# Side-chain replacements in a minibinder against MalR

The surface covered by the binder lay on MalR, a putative regulatory protein from Fusobacterium mortiferum. It spanned helices, neighbouring strands and short loops, and it mixed nonpolar tryptophan, methionine and isoleucine side chains with charged glutamates and lysines.

Target sequence: MIDLERKNKYKCSIEYTLSFMGGKWKPIILWHLGTEGIHRYGELKRKLDGITHKMLAQQLKELADDNLIIRKEYPQVPPKVEYSITEKGMGLMEILNLMHKWGQEN

Starting binder, 65 residues: ESEIERQERENKKFLKEYFKFLEKHYGKFDDEDYELYAKIQYYSVKGDFDLARKYFKELKERHEQ

Structure prediction before any mutation:
């Protein structure tokens, strides 16, 4: 279901899309989760050269709040926390694949 | 309806089914399930839905009664 109130805040549909996946880190996080599957926090941290712990945690929270990724915590000792892409998040992967292709060719 | 439009509709139907399966079985995966899952993710992103469907069939069969 489209959130028309959020969508109507933006004059440009691209700006609306960027409100979900814009910035340096969110597209890269979605790319790894979409193409490679489930990651633990540390696995993502290692793949995102230069990201701080504070920044990664905030980016993951924002992506989860927007229902683009799922954070799953398994009740065990020590707790296992995994991140994966949602069906909504997969909807952005065509865009990211085109960005990837452009990057490979330019 | 063009062939491209039909394929797009069928691919969206596949992804909906696939994510419903994940929701139901997530947390019950062994290592082989995770390998199949990663392949389905990869090929779905690359647009090779024939391969994505093939690996999803294998994943489903591992969890069928």
């Amino acid at each position: 279901m489209i959130d028309l109130e959020r969508k109507n805040k933006y004059k440009c549909s691209i700006e609306y899309t960027l409100s979900f996946m814009g910035g340096k880190w969110k597209p890269i996080i979605l790319w790894h989760l979409g193409t490679e599957g489930i990651h633990r926090y540390g696995e993502l941290k290692r793949k995102l050269d230069g990201i701080t712990h504070k920044m990664l945690a905030q980016q993951l929270k924002e992506l989860a709040d927007d229902n683009l990724i799922i954070r799953k915590e398994y009740p065990q000792v020590p707790p296992k926390v995994e991140y994966s892409i949602t069906e909504k998040g997969m909807g952005l992967m065509e865009i990211l694949n085109l960005m990837h292709k452009w990057g490979q060719e330019n | 309806e063009s062939e491209i439009e039909r394929q797009e509709r069928e691919n969206k139907k596949f992804l909906k089914e696939y994510f419903k399966f994940l929701e139901k079985h997530y947390g019950k995966f062994d290592d082989e399930d995770y390998e199949l899952y990663a392949k389905i993710q990869y090929y779905s992103v690359k647009g090779d839905f024939d391969l994505a469907r093939k690996y999803f069939k294998e994943l489903k069969e591992r969890h069928e009664q």

All structures and outcomes here were computed, and none was measured.

At the start, F19 in the binder's first helix rested on target I85, T86, E87 and M90. Binder Y26, in the following loop, lay against target I38, K72 and Y74 and hydrogen-bonded to E82. The binder's second helix supplied Y34, Y37, Q41, V45 and K46. Each round altered the working design, meaning the best binder so far, and was compared with it.

## Round 1: F19->Y and Y26->E

Our model suggested that F19->Y with Y26->E greatly hindered recognition of the target. One replacement added a hydroxyl to the ring lying on target I85 and M90, and the other put an acid where a hydrogen bond to target E82 had been. Either could have been costly, but no reliable pose emerged to show how. Neither was kept.

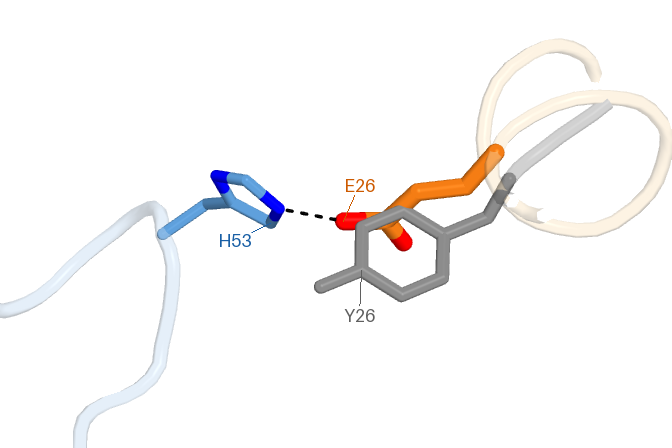
Y26->E near target H53, with the old binder laid onto the new pose, the old side chain gray, the new one orange and target residues blue. Here and below, any dashes link polar atoms that lie close in one sampled model; the discussion ignores those that don't recur across predictions.

## Round 2: F19->R

In silico, F19->R sharply lowered affinity for the target. Phenylalanine had covered a partly nonpolar patch around target I85 and M90, whereas the arginine variant could not be placed with confidence. A flexible, charged side chain probably suited that patch poorly, even with target E87 nearby. F19 stayed.

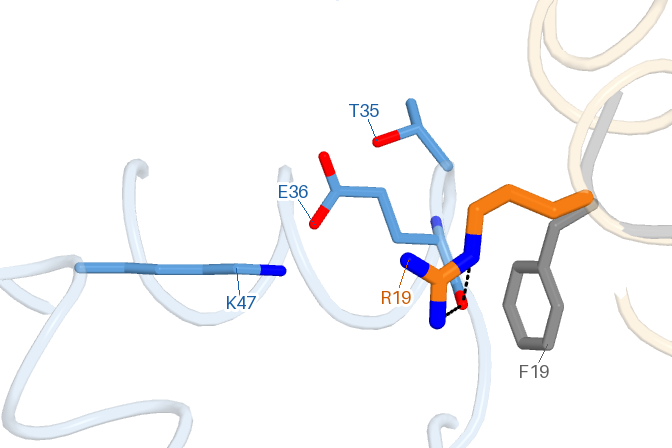
F19->R with target T35, E36 and K47, the old binder laid onto the new pose.

## Round 3: K16->R and Y34->K

Predicted binding after K16->R and Y34->K was better than that of the working design. In the binder's first helix, R16 only grazed target E87, as lysine had. Binder K34 preserved the contact with target I38 and added a salt bridge to E82, although it approached the like charge of K80. Binder Y26 lost touch with target Y74, and binder V45 with target G34. The salt bridge was a plausible source of the gain, but the replacements were not separated. Both were carried forward.

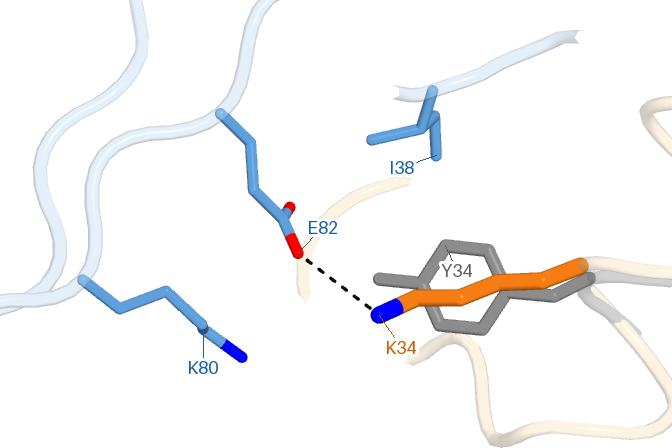
Y34->K with target I38, K80 and E82.

## Round 4: Q41->V and K46->N

With Q41->V and K46->N engineered into it, the binder was predicted to be a far looser partner. Its Q41 had hydrogen-bonded to the backbone of target G34, and its K46 to target N97. Valine has no side-chain donor and asparagine has less reach than lysine, so both bonds may have gone, though the new pose was too uncertain to tell. The pair was dropped.

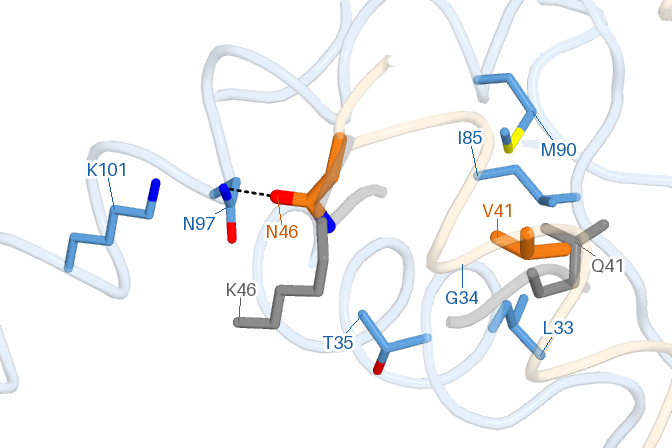
Q41->V and K46->N among target residues including L33, G34, M90 and N97.

## Round 5: K46->M

On balance, K46->M probably pushed predicted binding downward. This second-helix position traded its hydrogen bond to target N97 for nonpolar contact with W31. Binder Q41 also reached target M90, and a backbone hydrogen bond joined binder V45 to target N97. These mixed changes did not clearly explain the result, and K46 remained.

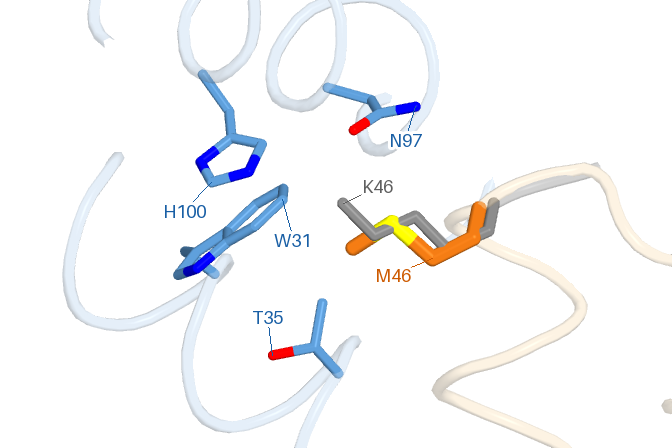
K46->M with target W31, T35, N97 and H100.

## Round 6: F19->Y and S44->H

Our model suggested that F19->Y with S44->H severely hindered recognition. Binder F19 had sat against target M90 and its neighbours, while S44, in the binder's second helix, had only brushed that methionine. The variant had no dependable pose. Burying a hydroxyl or accommodating the larger histidine could have been responsible, and both replacements were discarded.

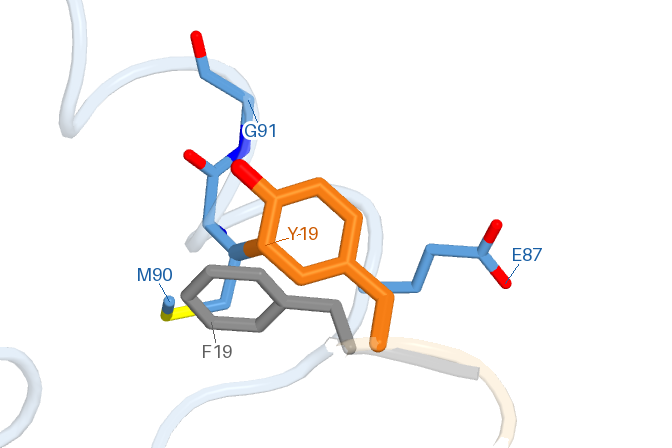
F19->Y with target E87, M90 and G91, the old binder laid onto the new pose.

## Round 7: F19->M

In silico, F19->M lowered affinity by a wide margin. The contacts with target I85, T86, E87 and M90 gave way to an uncertain placement. Since methionine is also nonpolar, the patch appeared to need the flat, rigid shape of phenylalanine as well as its hydrophobicity. F19 was retained.

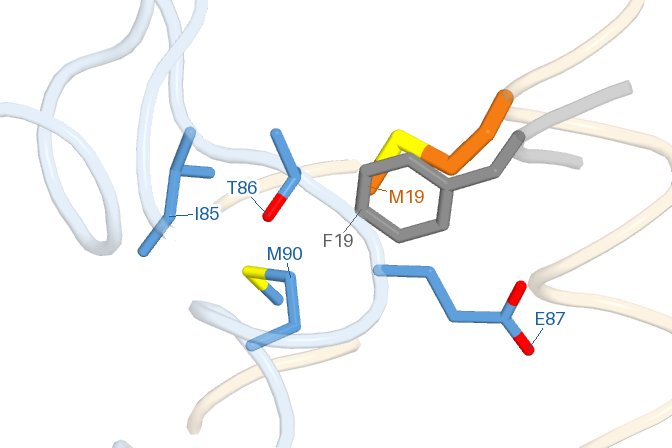
F19->M with target I85, T86, E87 and M90.

## Round 8: Y37->W

Modelled binding after Y37->W surpassed that of the working design. In the binder's second helix, tyrosine had lain on target G37 and I38, whereas tryptophan lay on I38 and S84. Binder A38 now met target E36, and binder Q41 added contact with target M90 and a hydrogen bond to the L33 backbone. The new ring may have helped by changing how the helix was seated. W37 entered the working design.

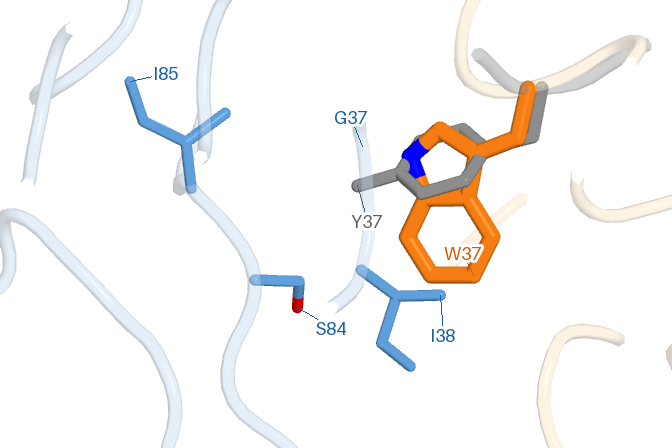
Y37->W with target G37, I38, S84 and I85.

## Round 9: Y26->I and E58->K

Once Y26->I and E58->K were introduced, the target was expected to find the binder a much looser partner. Binder Y26 had leaned on target K72, while E58, in the binder's third helix, had made no steady contact. Without a trustworthy new pose, the loss of the loop's ring could not be distinguished from an indirect effect of the charge reversal. The pair was set aside.

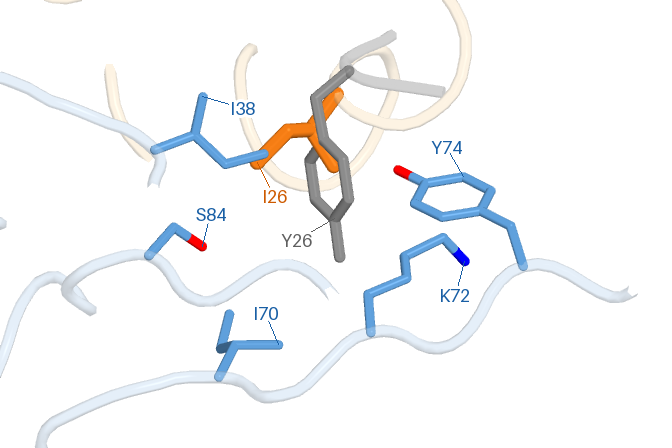
Y26->I with target I38, I70, K72, Y74 and S84.

## Round 10: Y26->G and Q41->I

Basically, Y26->G with Q41->I pushed computed binding steeply downward. Glycine removed the side chain that had touched target K72, and isoleucine removed the amide that had bonded to the backbone of target L33 and G34. No convincing pose resulted. Leaving those backbone groups without a partner was one possible cause, and a more flexible loop was another. The working design was unchanged.

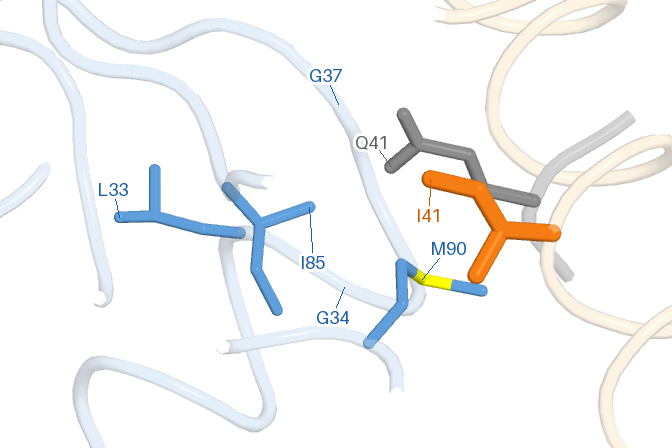
Q41->I with target L33, G34, G37, I85 and M90.

## Round 11: K46->M

Our model suggested that K46->M, now in the binder carrying W37, made little difference to recognition. Methionine again exchanged the hydrogen bond to target N97 for contact with W31, while binder V45 gained a backbone hydrogen bond to target N97. Gains and losses seemed roughly to cancel, and K46 was left in place.

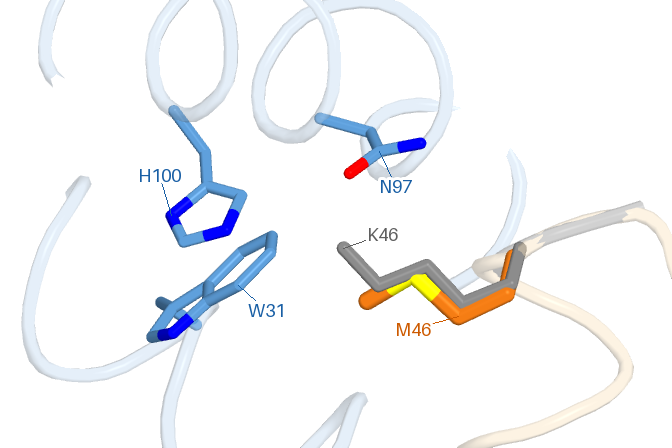
K46->M with target W31, N97 and H100.

## Round 12: Y26->I and W37->T

In silico, Y26->I with W37->T greatly raised affinity. The loop side chain shifted its contact from target K72 to I38. Binder T37 only skimmed target I38, where tryptophan had covered both I38 and S84, and binder K34 drew away from that isoleucine.

The contacts alone did not explain so large a gain. Since Y26->I had fared badly alongside binder W37 and K58, a smaller residue at position 37 may have let the loop settle, but neither replacement could be credited separately. Both were carried forward.

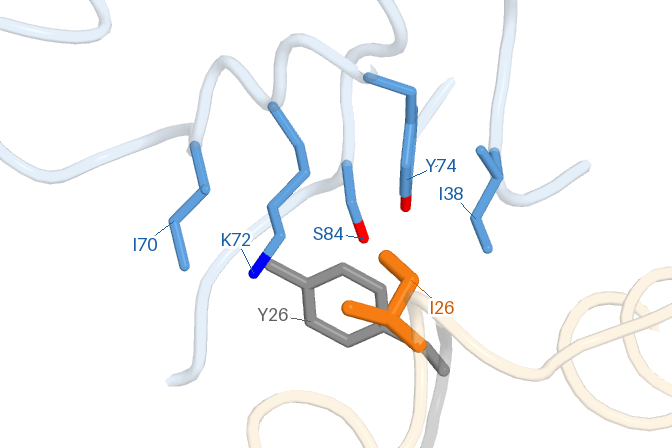
Y26->I with target I38, I70, K72, Y74 and S84.

## Round 13: V45->Y

Predicted binding after V45->Y was far worse than that of the working design. This second-helix valine had nestled among target T35, M90, M93 and N97. Tyrosine reached target W31 and hydrogen-bonded to N97, but left T35 and M90. Despite new contacts at target I70 and Y74, binder A38 lost target E36, and binder K46 lost its bond to target N97. The ring was probably too bulky for the site, and V45 stayed.

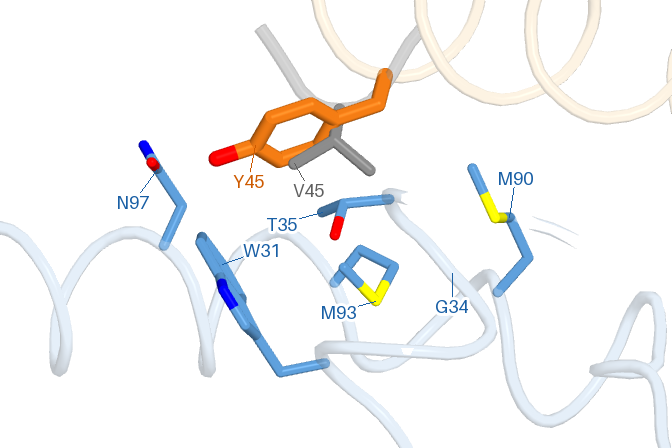
V45->Y with target W31, G34, T35, M90, M93 and N97.

## Round 14: R16->K and I26->G

With R16->K and I26->G built in, the binder was predicted to be an essentially unchanged partner. Lysine preserved the packing and salt bridge that arginine by then made with target E87. Glycine gave up target I38 and lightly touched Y74. Binder E23 gained a backbone hydrogen bond to target K72, while binder K34 neared the like charge of target R40. The loop's isoleucine side chain thus seemed dispensable, although neither replacement was adopted.

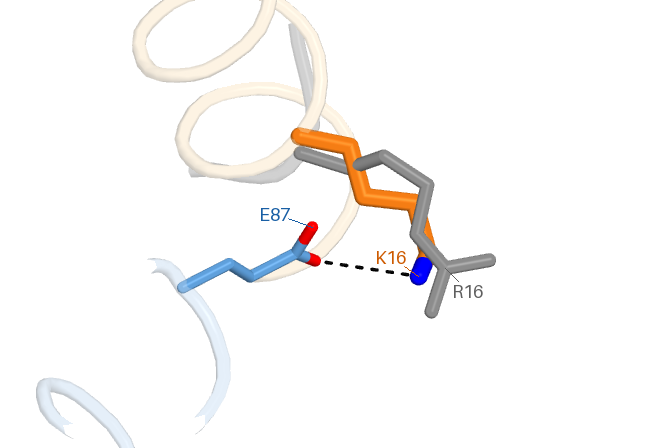
R16->K beside target E87.

## Round 15: S44->W and V45->E

Basically, S44->W with V45->E drove modelled binding far downward. Tryptophan scarcely met target M90, much like serine. Glutamate kept target M90 and M93 and hydrogen-bonded to N97, but lost T35. Binder K46 also lost its bond to target N97, while contacts appeared at target I70 and Y74. A charge against two methionines was a likely penalty, though the tryptophan could have contributed. Both were dropped.

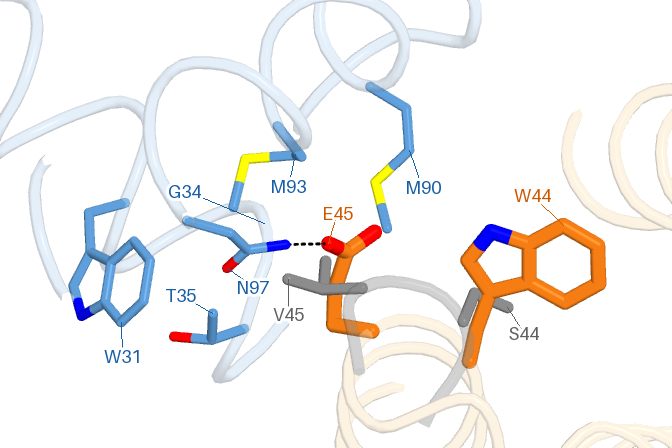
V45->E and S44->W among target residues including T35, M90, M93 and N97.

## Round 16: R16->K and S44->A

Our model suggested that R16->K with S44->A left recognition about the same. Lysine still lay against target E87, this time without a salt bridge, and alanine grazed M90 as serine had. Added contacts with target I38, I70 and Y74 brought no net benefit. Both positions appeared to tolerate conservative replacements, and the working design stood.

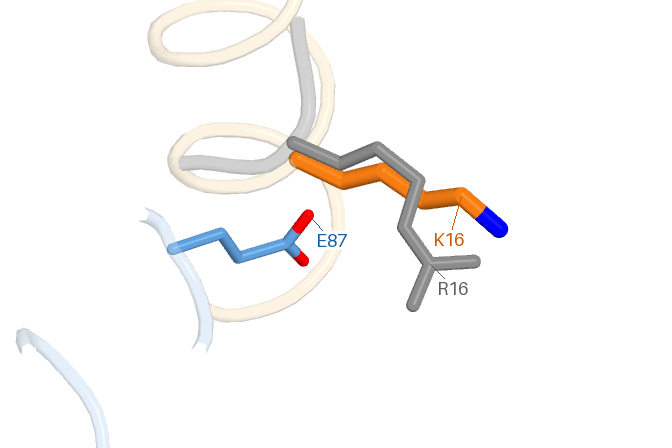
R16->K beside target E87.

## Round 17: T37->I and K46->M

In silico, T37->I with K46->M raised affinity. Binder I37 settled on target I38, which threonine had hardly reached, and binder K34 regained that contact as binder I26 lost it. Methionine once more traded the bond to target N97 for contact with W31. Because K46->M alone had not helped earlier, nonpolar packing at position 37 was the likelier contributor, although it was not isolated. Both replacements were kept.

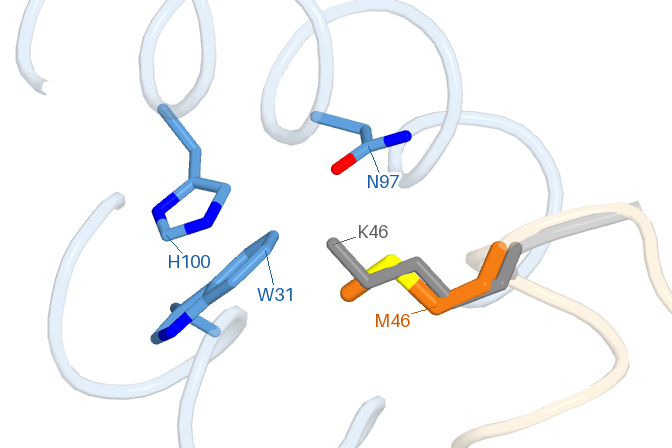
K46->M with target W31, N97 and H100.

## The resulting design and the target's preferences

The design from round 17 ranked best overall, with predicted binding far better than at the start. It carried K16->R, Y26->I, Y34->K, Y37->I and K46->M.

Final sequence: ESEIERQERENKKFLREYFKFLEKHIGKFDDEDKELIAKIQYYSVMGDFDLARKYFKELKERHEQ

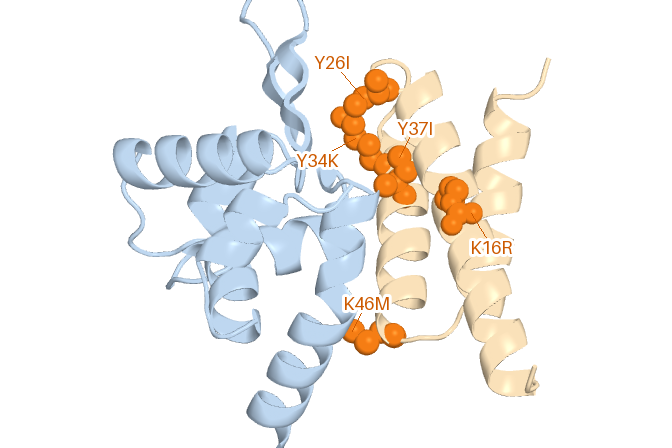
The whole final complex, with the target pale blue, the binder pale orange and side chains that differ from the start as orange spheres.

The predictions favored an interface built on binder F19, Q41 and V45, all touching target M90. Position 19 called for phenylalanine, and position 45 for a compact nonpolar side chain against target M90 and M93. Glutamine at position 41 supplied hydrogen bonds to the backbone of target L33 and G34, although its importance was inferred only from paired replacements.

Around target I38, the favored combination was a binder lysine at position 34, within reach of target E82, and isoleucines at binder positions 26 and 37. Those two positions seemed best chosen together, since side-chain size alone did not account for their outcomes. Binder position 16 accepted either lysine or arginine beside target E87, while the merit of methionine over lysine at position 46 depended on the surrounding design.

The predictions argued against arginine or methionine at binder position 19 and a bulky ring at 45. With less certainty, they also disfavored tyrosine at 19, an acid at 45 and branched nonpolar side chains in place of the amide at 41.